A patch of helix and loop that mixes greasy side chains with charged ones asks two things of a binder: it has to cover the exposed hydrocarbon, and it has to leave the neighbouring charges and backbone groups either in water or with a hydrogen-bond partner. That was the problem for a nanobody at this site on a bacterial 5'-nucleotidase.

The target sequence: MQPDLKDYLVVGISSRALFDLEKENKIYEEKGLQEYCRYQIEHENEILKPGAGFQLVKALLRINSLVSSGRKIEVIIMSRNSADTSLRIFNSIEHYGLDITL

The starting nanobody: QVQLVESGGGSVQAGGSLRLSCAASGQTSNIAVMGWFRQAPGKEREGVAALNTKLGIAYYADSVKGRFTVSLDNAKNTVYLQMNSLKPEDTALYYCAAQERGYRDPLDPSNYKYWGQGTQVTVSA

Modelled complex:
């Protein structure tokens, strides 16, 4: 029996894995959430560099481009607090054209 | 604001080739995805090919895979559609489109904000 089932895989990734937030995380650790949020707001138009998980996400999205019957992989941002969903992170996702569900 | 200008359309016999160009101007650094769409008379606009310009990922409709190639010249802010082995059913008005943000469906015209005015491609039998 050839599979005619609609199959998909949901992959969750944190913003800290998707992008390089090493400097920003250090601000959070040393100065707390309020200063982290202020920093991210002040730098909201500065695009973040790829993080350790960026190449994995790129590879997953490339797989979707190769299938003929629609999306096979849905990538989502896993976030529990506002620090992971700042406007800067959203702007960086949009800059790279990442097809990621927020 | 992004402006898109298509060129390269024309008439060709079946089996021939054409290369369409889409020159982008304005705030082009924010463009993440560019796509080619076509509309034949009396039909809905359909996706042909698209390119995520940041990631280098190309998408093609099944009807054009292996015949059409989308590419980008970053220096000229220009996306090309190389159309080979053209068939009469490829006859349509071809549009370039662009979006600043990521898309779930790059061949879905409803996801695109900026549009060119189109260039006619006619393929005779």
């Amino acid at each position: 029996m050839q599979p005619d089932l609609k199959d998909y895989l949901v992959v969750g990734i944190s913003s800290r894995a998707l992008f390089d937030l090493e400097k920003e995380n250090k601000i959070y650790e040393e100065k707390g959430l309020q200063e982290y949020c202020r920093y991210q707001i002040e730098h909201e138009n500065e695009i973040l560099k790829p993080g350790a998980g960026f190449q994995l996400v790129k590879a997953l999205l490339r797989i979707n481009s190769l299938v003929s019957s629609g999306r096979k992989i849905e990538v989502i941002i896993m976030s529990r607090n506002s620090a992971d969903t700042s406007l800067r992170i959203f702007n960086s996702i949009e800059h790279y054209g990442l097809d990621i569900t927020l | 604001q992004v402006q898109l200008v298509e060129s390269g359309g024309g008439s060709v016999q079946a089996g021939g080739s054409l290369r369409l160009s889409c020159a982008a101007s304005g705030q082009t650094s924010n463009i993440a995805v560019m796509g080619w769409f076509r509309q034949a008379p009396g039909k809905e606009r359909e996706g042909v090919a698209a390119l995520n310009t940041k990631l280098g990922i190309a998408y093609y409709a099944d009807s054009v895979k292996g015949r059409f190639t989308v590419s980008l010249d970053n220096a000229k802010n220009t996306v090309y559609l190389q159309m080979n082995s053209l068939k009469p059913e490829d006859t349509a008005l071809y549009y370039c489109a662009a979006q600043e943000r990521g898309y779930r469906d790059p061949l879905d015209p409803s996801n695109y904000k900026y549009w060119g005015q189109g260039t006619q491609v006619t393929v005779s039998a």

Numbering runs sequentially along each chain, with no antibody scheme. All structures here were computed, and the outcomes are evaluations of their predicted interfaces, not measurements.

At the start, the binder's CDR2 supplied much of the interface. Its N52 hydrogen-bonded to the backbone of target Y96 and G97, K54 lay against target H95 and Y96, L55 against F54 and K58, I57 against L61 and R62, and Y59 against S65. In CDR3, R101 rested on target E94, while R104 formed a salt bridge with target E74 and also reached R71, D99 and T101. Each design was built on, and compared with, the best one so far, which I'll call the template.

The first design combined I57V/Y59S in CDR2 with R101T in CDR3, and it ranked worse. All three edits shortened side chains that had been touching the target: I57 at L61 and R62, Y59 at S65, and R101 at E94. The variant could not be placed reliably. Lost packing is a reasonable guess, though no single edit can be blamed.

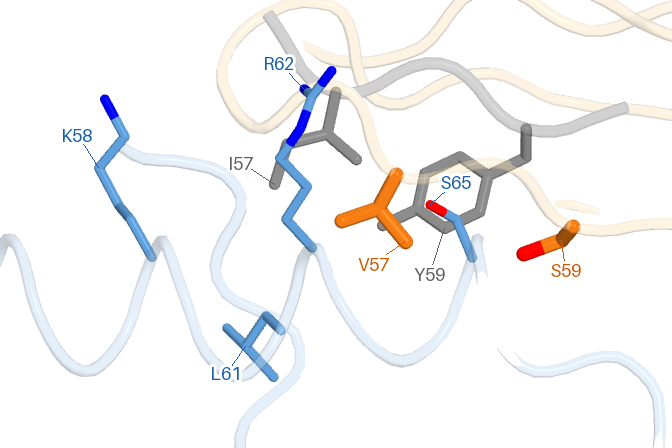
I57V and Y59S near target K58, L61, R62 and S65, with old side chains in gray, new ones in orange and target residues in blue. Throughout, dashed lines are the polar contacts of just the one model drawn; the text goes by what most predictions agree on, which may be fewer bonds.

R101P/Y103F/L107F, all in CDR3, ranked far better and became the template. Y103 had only grazed target D99, whereas F103 settled against both G97 and D99. P101 kept just a light touch on target E94, and position 107 had no consistent contact before or after. The unedited R104 now merely brushed target E94. Proline may have stiffened the loop while the less polar ring seated better, but this design alone could not separate the edits.

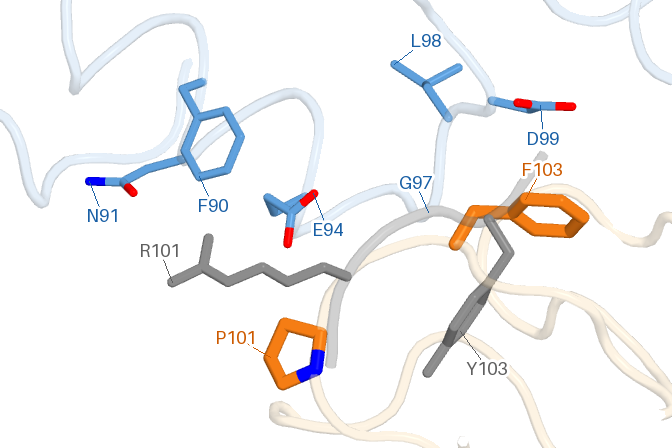
Y103F and R101P beside target F90, N91, E94, G97, L98 and D99.

On that template, L55F in CDR2 was expected to hurt a great deal. The leucine had nestled among target F54, K58 and L98, with its backbone hydrogen-bonded to K58. With phenylalanine, no dependable binding mode emerged. Both residues are hydrophobic, so the likelier problem was fitting a broad, rigid ring into a space that suited leucine.

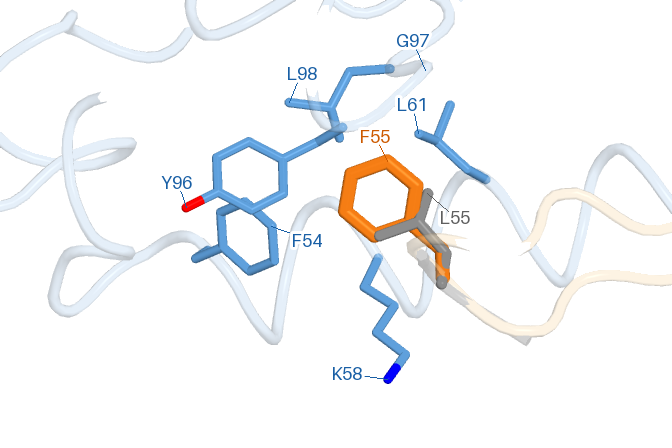
L55F laid onto the earlier design's pose, near target F54, K58, L61 and L98.

L55M/F103I/R104E spanned CDR2 and CDR3 and ranked far worse. It altered the leucine at target F54 and L98, removed the ring from G97 and D99, and put a negative charge where arginine had skimmed the acidic E94. Any of these could have mattered, and the predicted complex was too uncertain to say which.

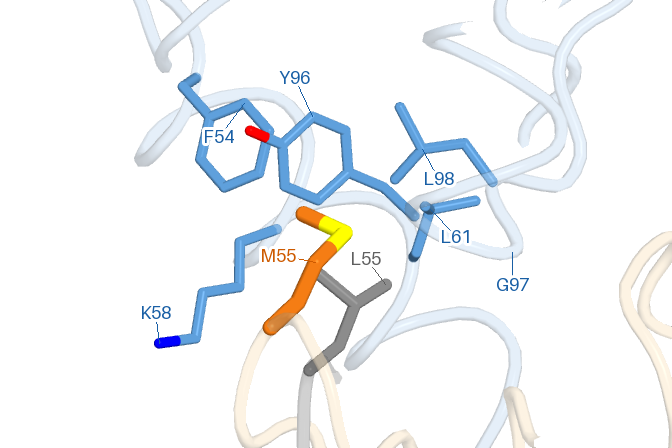
L55M with target F54, K58, L61, Y96, G97 and L98.

Y59T, alone in CDR2, also ranked far worse. Tyrosine had leaned on target S65, and the threonine variant had no trustworthy placement. Threonine keeps a hydroxyl but has much less reach and surface, which suggests that a hydroxyl by itself could not do the job here.

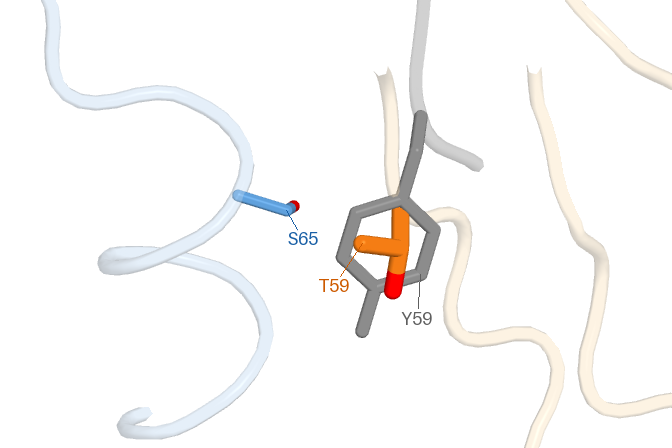
Y59T next to target S65.

With R104L in CDR3, the ranking again became much worse. Arginine had only a marginal contact with target E94 in this template, and leucine gave no reliable arrangement to inspect, so the contacts do not explain the size of the loss. A positive charge near the target's acidic residues may have been useful at a distance.

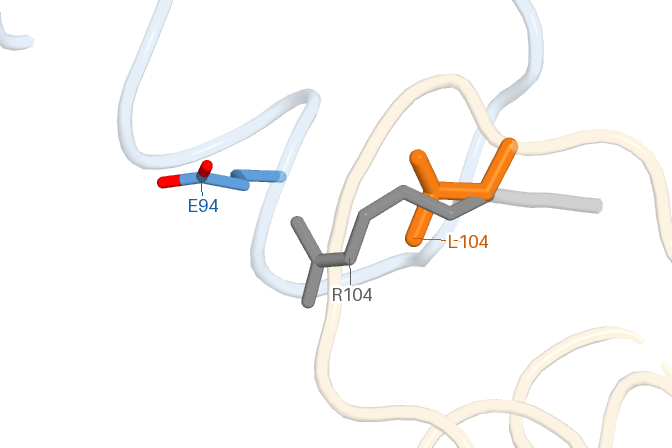
R104L and target E94.

F103Y restored the original CDR3 tyrosine and was expected to hurt badly. Both rings lay against target G97 and D99, so the contact partners alone gave no explanation. The extra hydroxyl might have been costly to bring out of water. This reversal did isolate one of the three earlier edits: with P101 and F107 present, phenylalanine at 103 was strongly preferred to tyrosine.

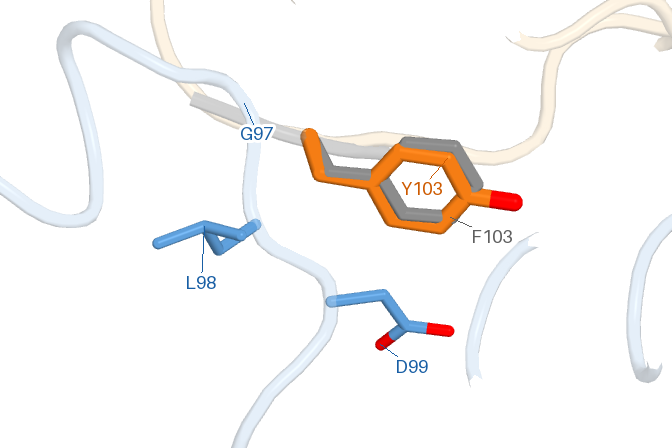
F103Y alongside target G97, L98 and D99.

The CDR2 edit N52Y ranked far worse than the template. Asparagine's small amide had hydrogen-bonded to the target backbone at Y96 and G97, an interaction that depends closely on distance and angle. The tyrosine variant was not convincingly docked, plausibly because a long aromatic side chain could not reproduce that geometry.

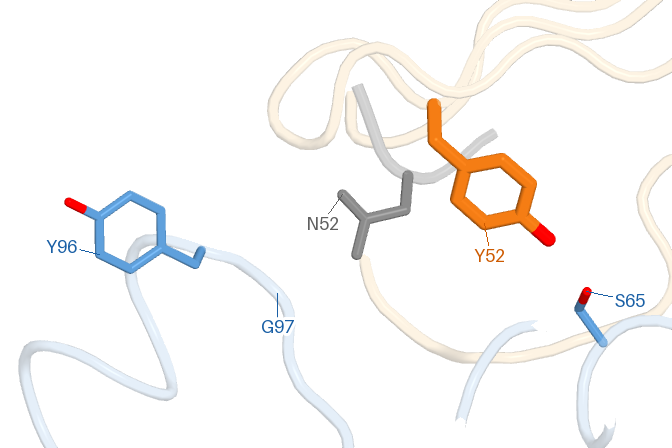
N52Y near target S65, Y96 and G97.

N52L/K54W in CDR2, together with G102A in CDR3, was expected to hurt severely. Leucine lacked the amide that had bonded to target Y96 and G97, tryptophan added bulk where lysine had lain along H95 and Y96, and alanine added a methyl where glycine had made a backbone-to-backbone hydrogen bond with E94. The new contacts were unresolved, as was each edit's share of the loss.

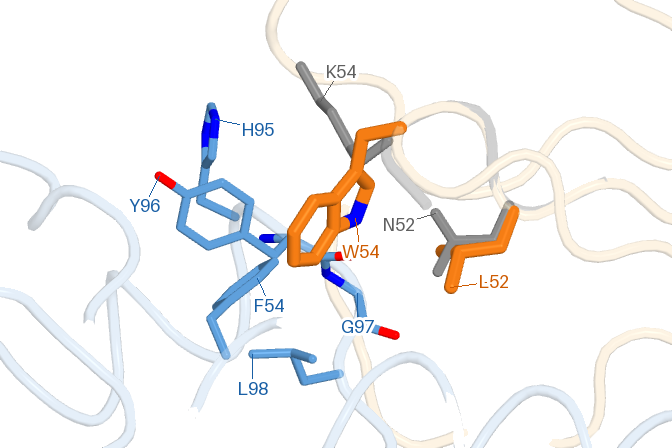
K54W and N52L overlaid on the earlier design's pose, with target F54, H95, Y96, G97 and L98.

L55M then appeared by itself and ranked far worse. Methionine still met target F54, K58 and L98, but the backbone hydrogen bond at this position moved from target K58 to R62. That hints at a shift in how CDR2 sat, and a flexible, unbranched chain may also have filled the space less well. Keeping the same packing partners was not enough.

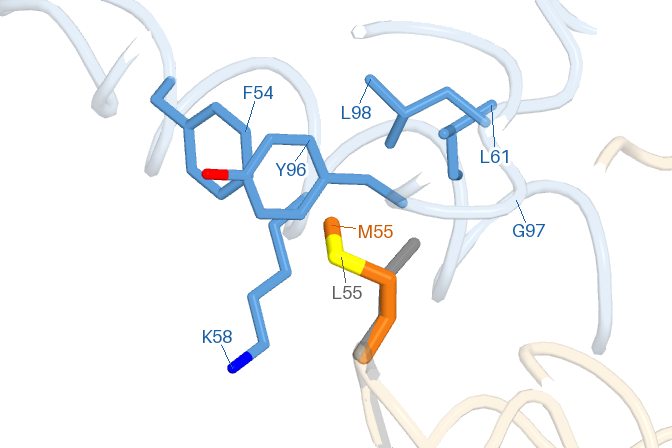
L55M among target F54, K58, L61 and L98.

A much worse ranking followed G102V in CDR3. The glycine had joined its backbone to that of target E94 through a hydrogen bond, and the valine variant's position was uncertain. Glycine permits close approaches and backbone angles that beta-branched residues resist, so valine may have disrupted a contact that involved no side chain at all.

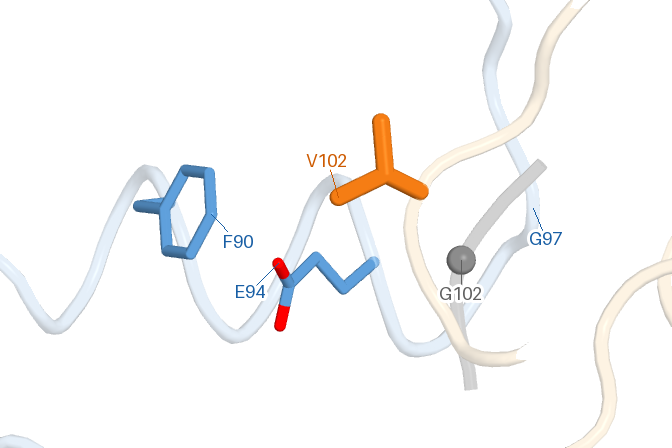
G102V beside target F90, E94 and G97.

S29L, in CDR1, was expected to help and was carried forward into the template. Serine had barely reached target H95, and leucine did no more, so direct contacts do not account for the gain. An effect on the shape of CDR1 is possible but remains speculation.

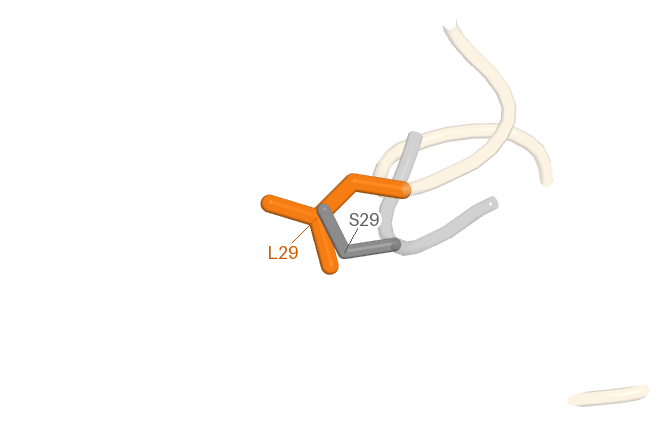
S29L, with no target residue close enough to be drawn.

Against the template now carrying L29, G56K/Y59R/F103L ranked far worse. In CDR2, the G56 backbone had hydrogen-bonded to target R62 and Y59 had covered S65, while F103 in CDR3 had rested on G97 and D99. No credible complex was predicted. Two new positive charges near a helix bearing target K58 and R62 could have been unfavorable, as could losing the glycine or either ring.

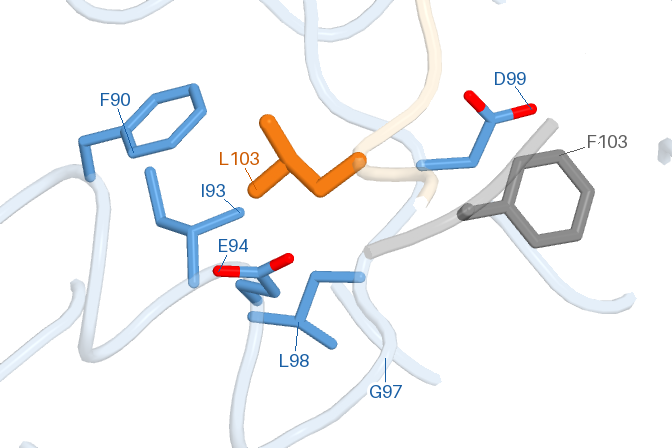
F103L with target F90, I93, E94, G97, L98 and D99.

N52K/K54R/F103Y was likewise expected to hurt greatly. It replaced the amide that had bonded to target Y96 and G97 with a long cation, enlarged the charged group beside H95 and Y96, and returned the hydroxyl to the ring at G97 and D99. The resulting geometry was unreliable. F103Y had already been costly alone, so this said little about the two CDR2 edits.

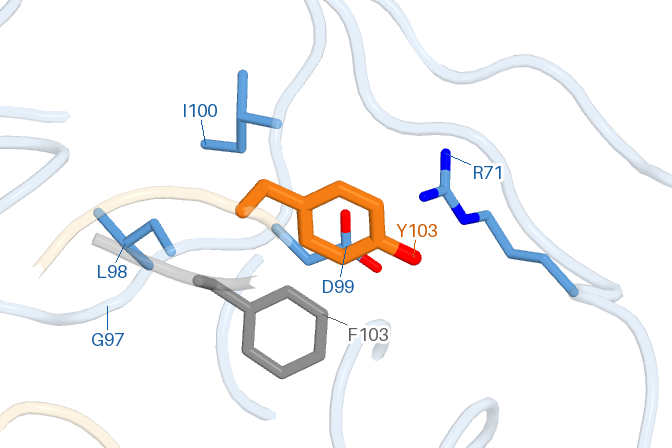
F103Y superimposed on the earlier design's pose, near target R71, G97, L98, D99 and I100.

K54R/A58G in CDR2 plus F107I in CDR3 ranked much worse. Arginine kept the packing against target H95 and Y96 and even added hydrogen bonds to H95, including to its backbone. G58 preserved alanine's backbone hydrogen bond to target S65, and position 107 still had no steady partner. These contacts do not explain the loss; glycine may have loosened CDR2, or F107 may have supported CDR3 internally. Extra hydrogen bonds did not guarantee a better design.

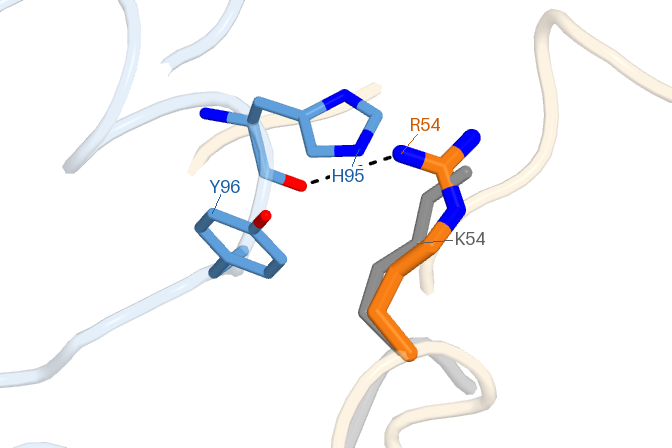
K54R against target H95 and Y96.

A32P in CDR1 with L55I/I57L in CDR2 was expected to hurt considerably. A32 had sat at the fringe of target H95, Y96 and G97, L55 against F54 and L98, and I57 against L61 and R62. Where the new side chains went could not be established. Exchanging leucine and isoleucine preserves size but moves the branch point, which might have spoiled the fit, although proline could equally have distorted CDR1.

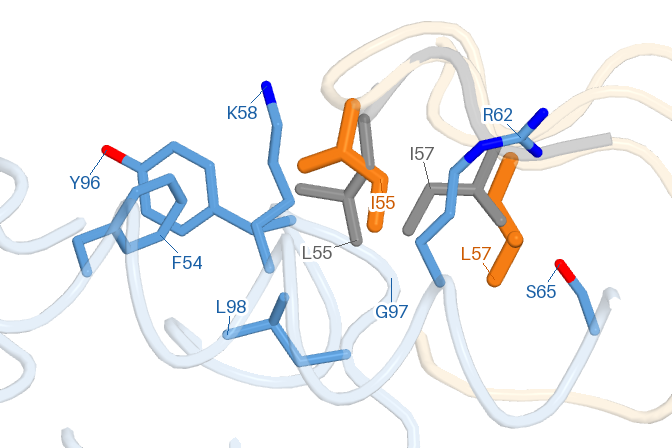
L55I and I57L near target F54, K58, R62, S65 and L98.

For L55N/G102N/F107L, the ranking was far worse. One polar amide replaced the leucine at the hydrophobic target F54 and L98, and another replaced the glycine bonded to the backbone of E94. F107 had made no lasting target contact. With no clear binding mode for the variant, I can only note that positions 55 and 102 had each been sensitive to single edits.

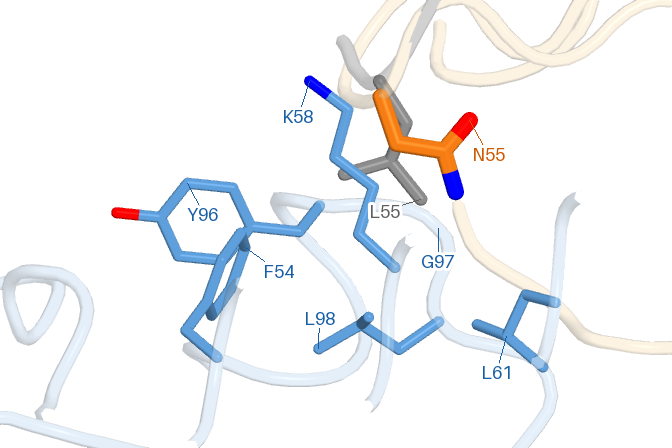
L55N placed on the earlier design's pose, with target F54, K58, L61 and L98.

I57S, a single CDR2 edit, ranked far worse. Isoleucine had packed against target L61 and R62, and the serine variant found no well-defined position. Arginine offers a hydrocarbon stem as well as a charge, so with L61 it probably formed a surface that a small polar residue covered poorly.

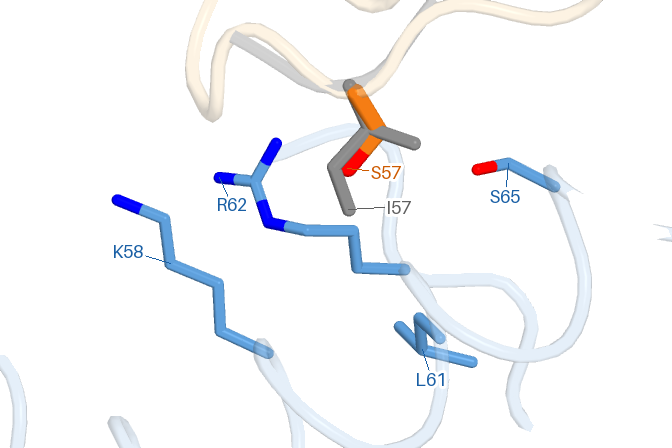
I57S laid over the earlier design's pose, beside target K58, L61, R62 and S65.

L29Y in CDR1, joined by I57L/Y59F in CDR2, was expected to hurt heavily. L29 had only brushed target H95, while I57 had met L61 and R62 and Y59 had met S65. The prediction was too doubtful to show new contacts. A larger residue at 29, different branching at 57 and the missing hydroxyl at 59 all remained possible causes.

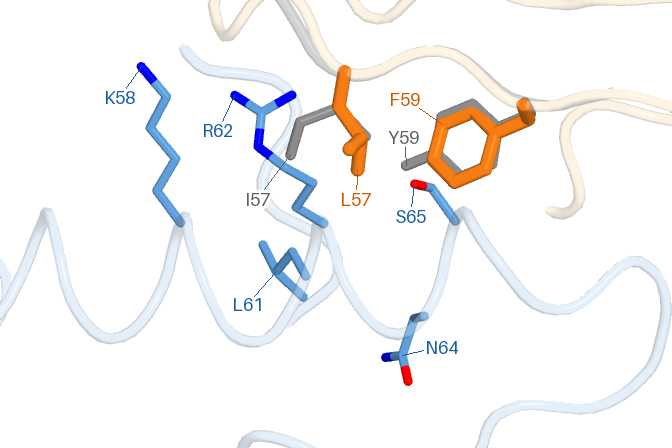
I57L and Y59F set onto the earlier design's pose, near target K58, L61, R62, N64 and S65.

The best design overall was S29L/R101P/Y103F/L107F. It ranked far better than the starting nanobody, although its predicted interface was only moderately confident.

Its sequence: QVQLVESGGGSVQAGGSLRLSCAASGQTLNIAVMGWFRQAPGKEREGVAALNTKLGIAYYADSVKGRFTVSLDNAKNTVYLQMNSLKPEDTALYYCAAQEPGFRDPFDPSNYKYWGQGTQVTVSA

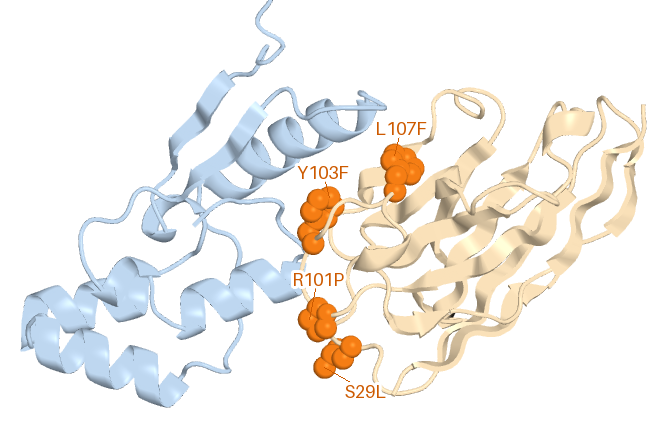
The whole final complex, with the target in pale blue, the binder in pale orange and the side chains that differ from the start as orange spheres.

For this target, the predictions favored a closely fitted CDR2. That meant a small amide at binder position 52 for the backbone of target Y96 and G97, leucine at 55 for F54 and L98, isoleucine at 57 for L61 and R62, and tyrosine at 59 over S65. Binder K54 lay along target H95 and Y96, though its replacements were never tested alone. The backbone of binder residues 55, 56 and 58 added hydrogen bonds to target K58, R62 and S65, respectively.

In CDR3, they favored glycine at 102 for the backbone bond to target E94, phenylalanine over tyrosine at 103 against G97 and D99, and arginine over leucine at 104. Binder L29 was expected to help for reasons the contacts did not reveal, while the separate contributions of P101 and F107 remained unknown.

The predictions argued against bulk at binder positions 52 and 102, small polar residues at 57 and 59, and a ring hydroxyl at 103. They also argued against treating hydrophobic residues as interchangeable: at 55, neither phenylalanine nor methionine could stand in for leucine.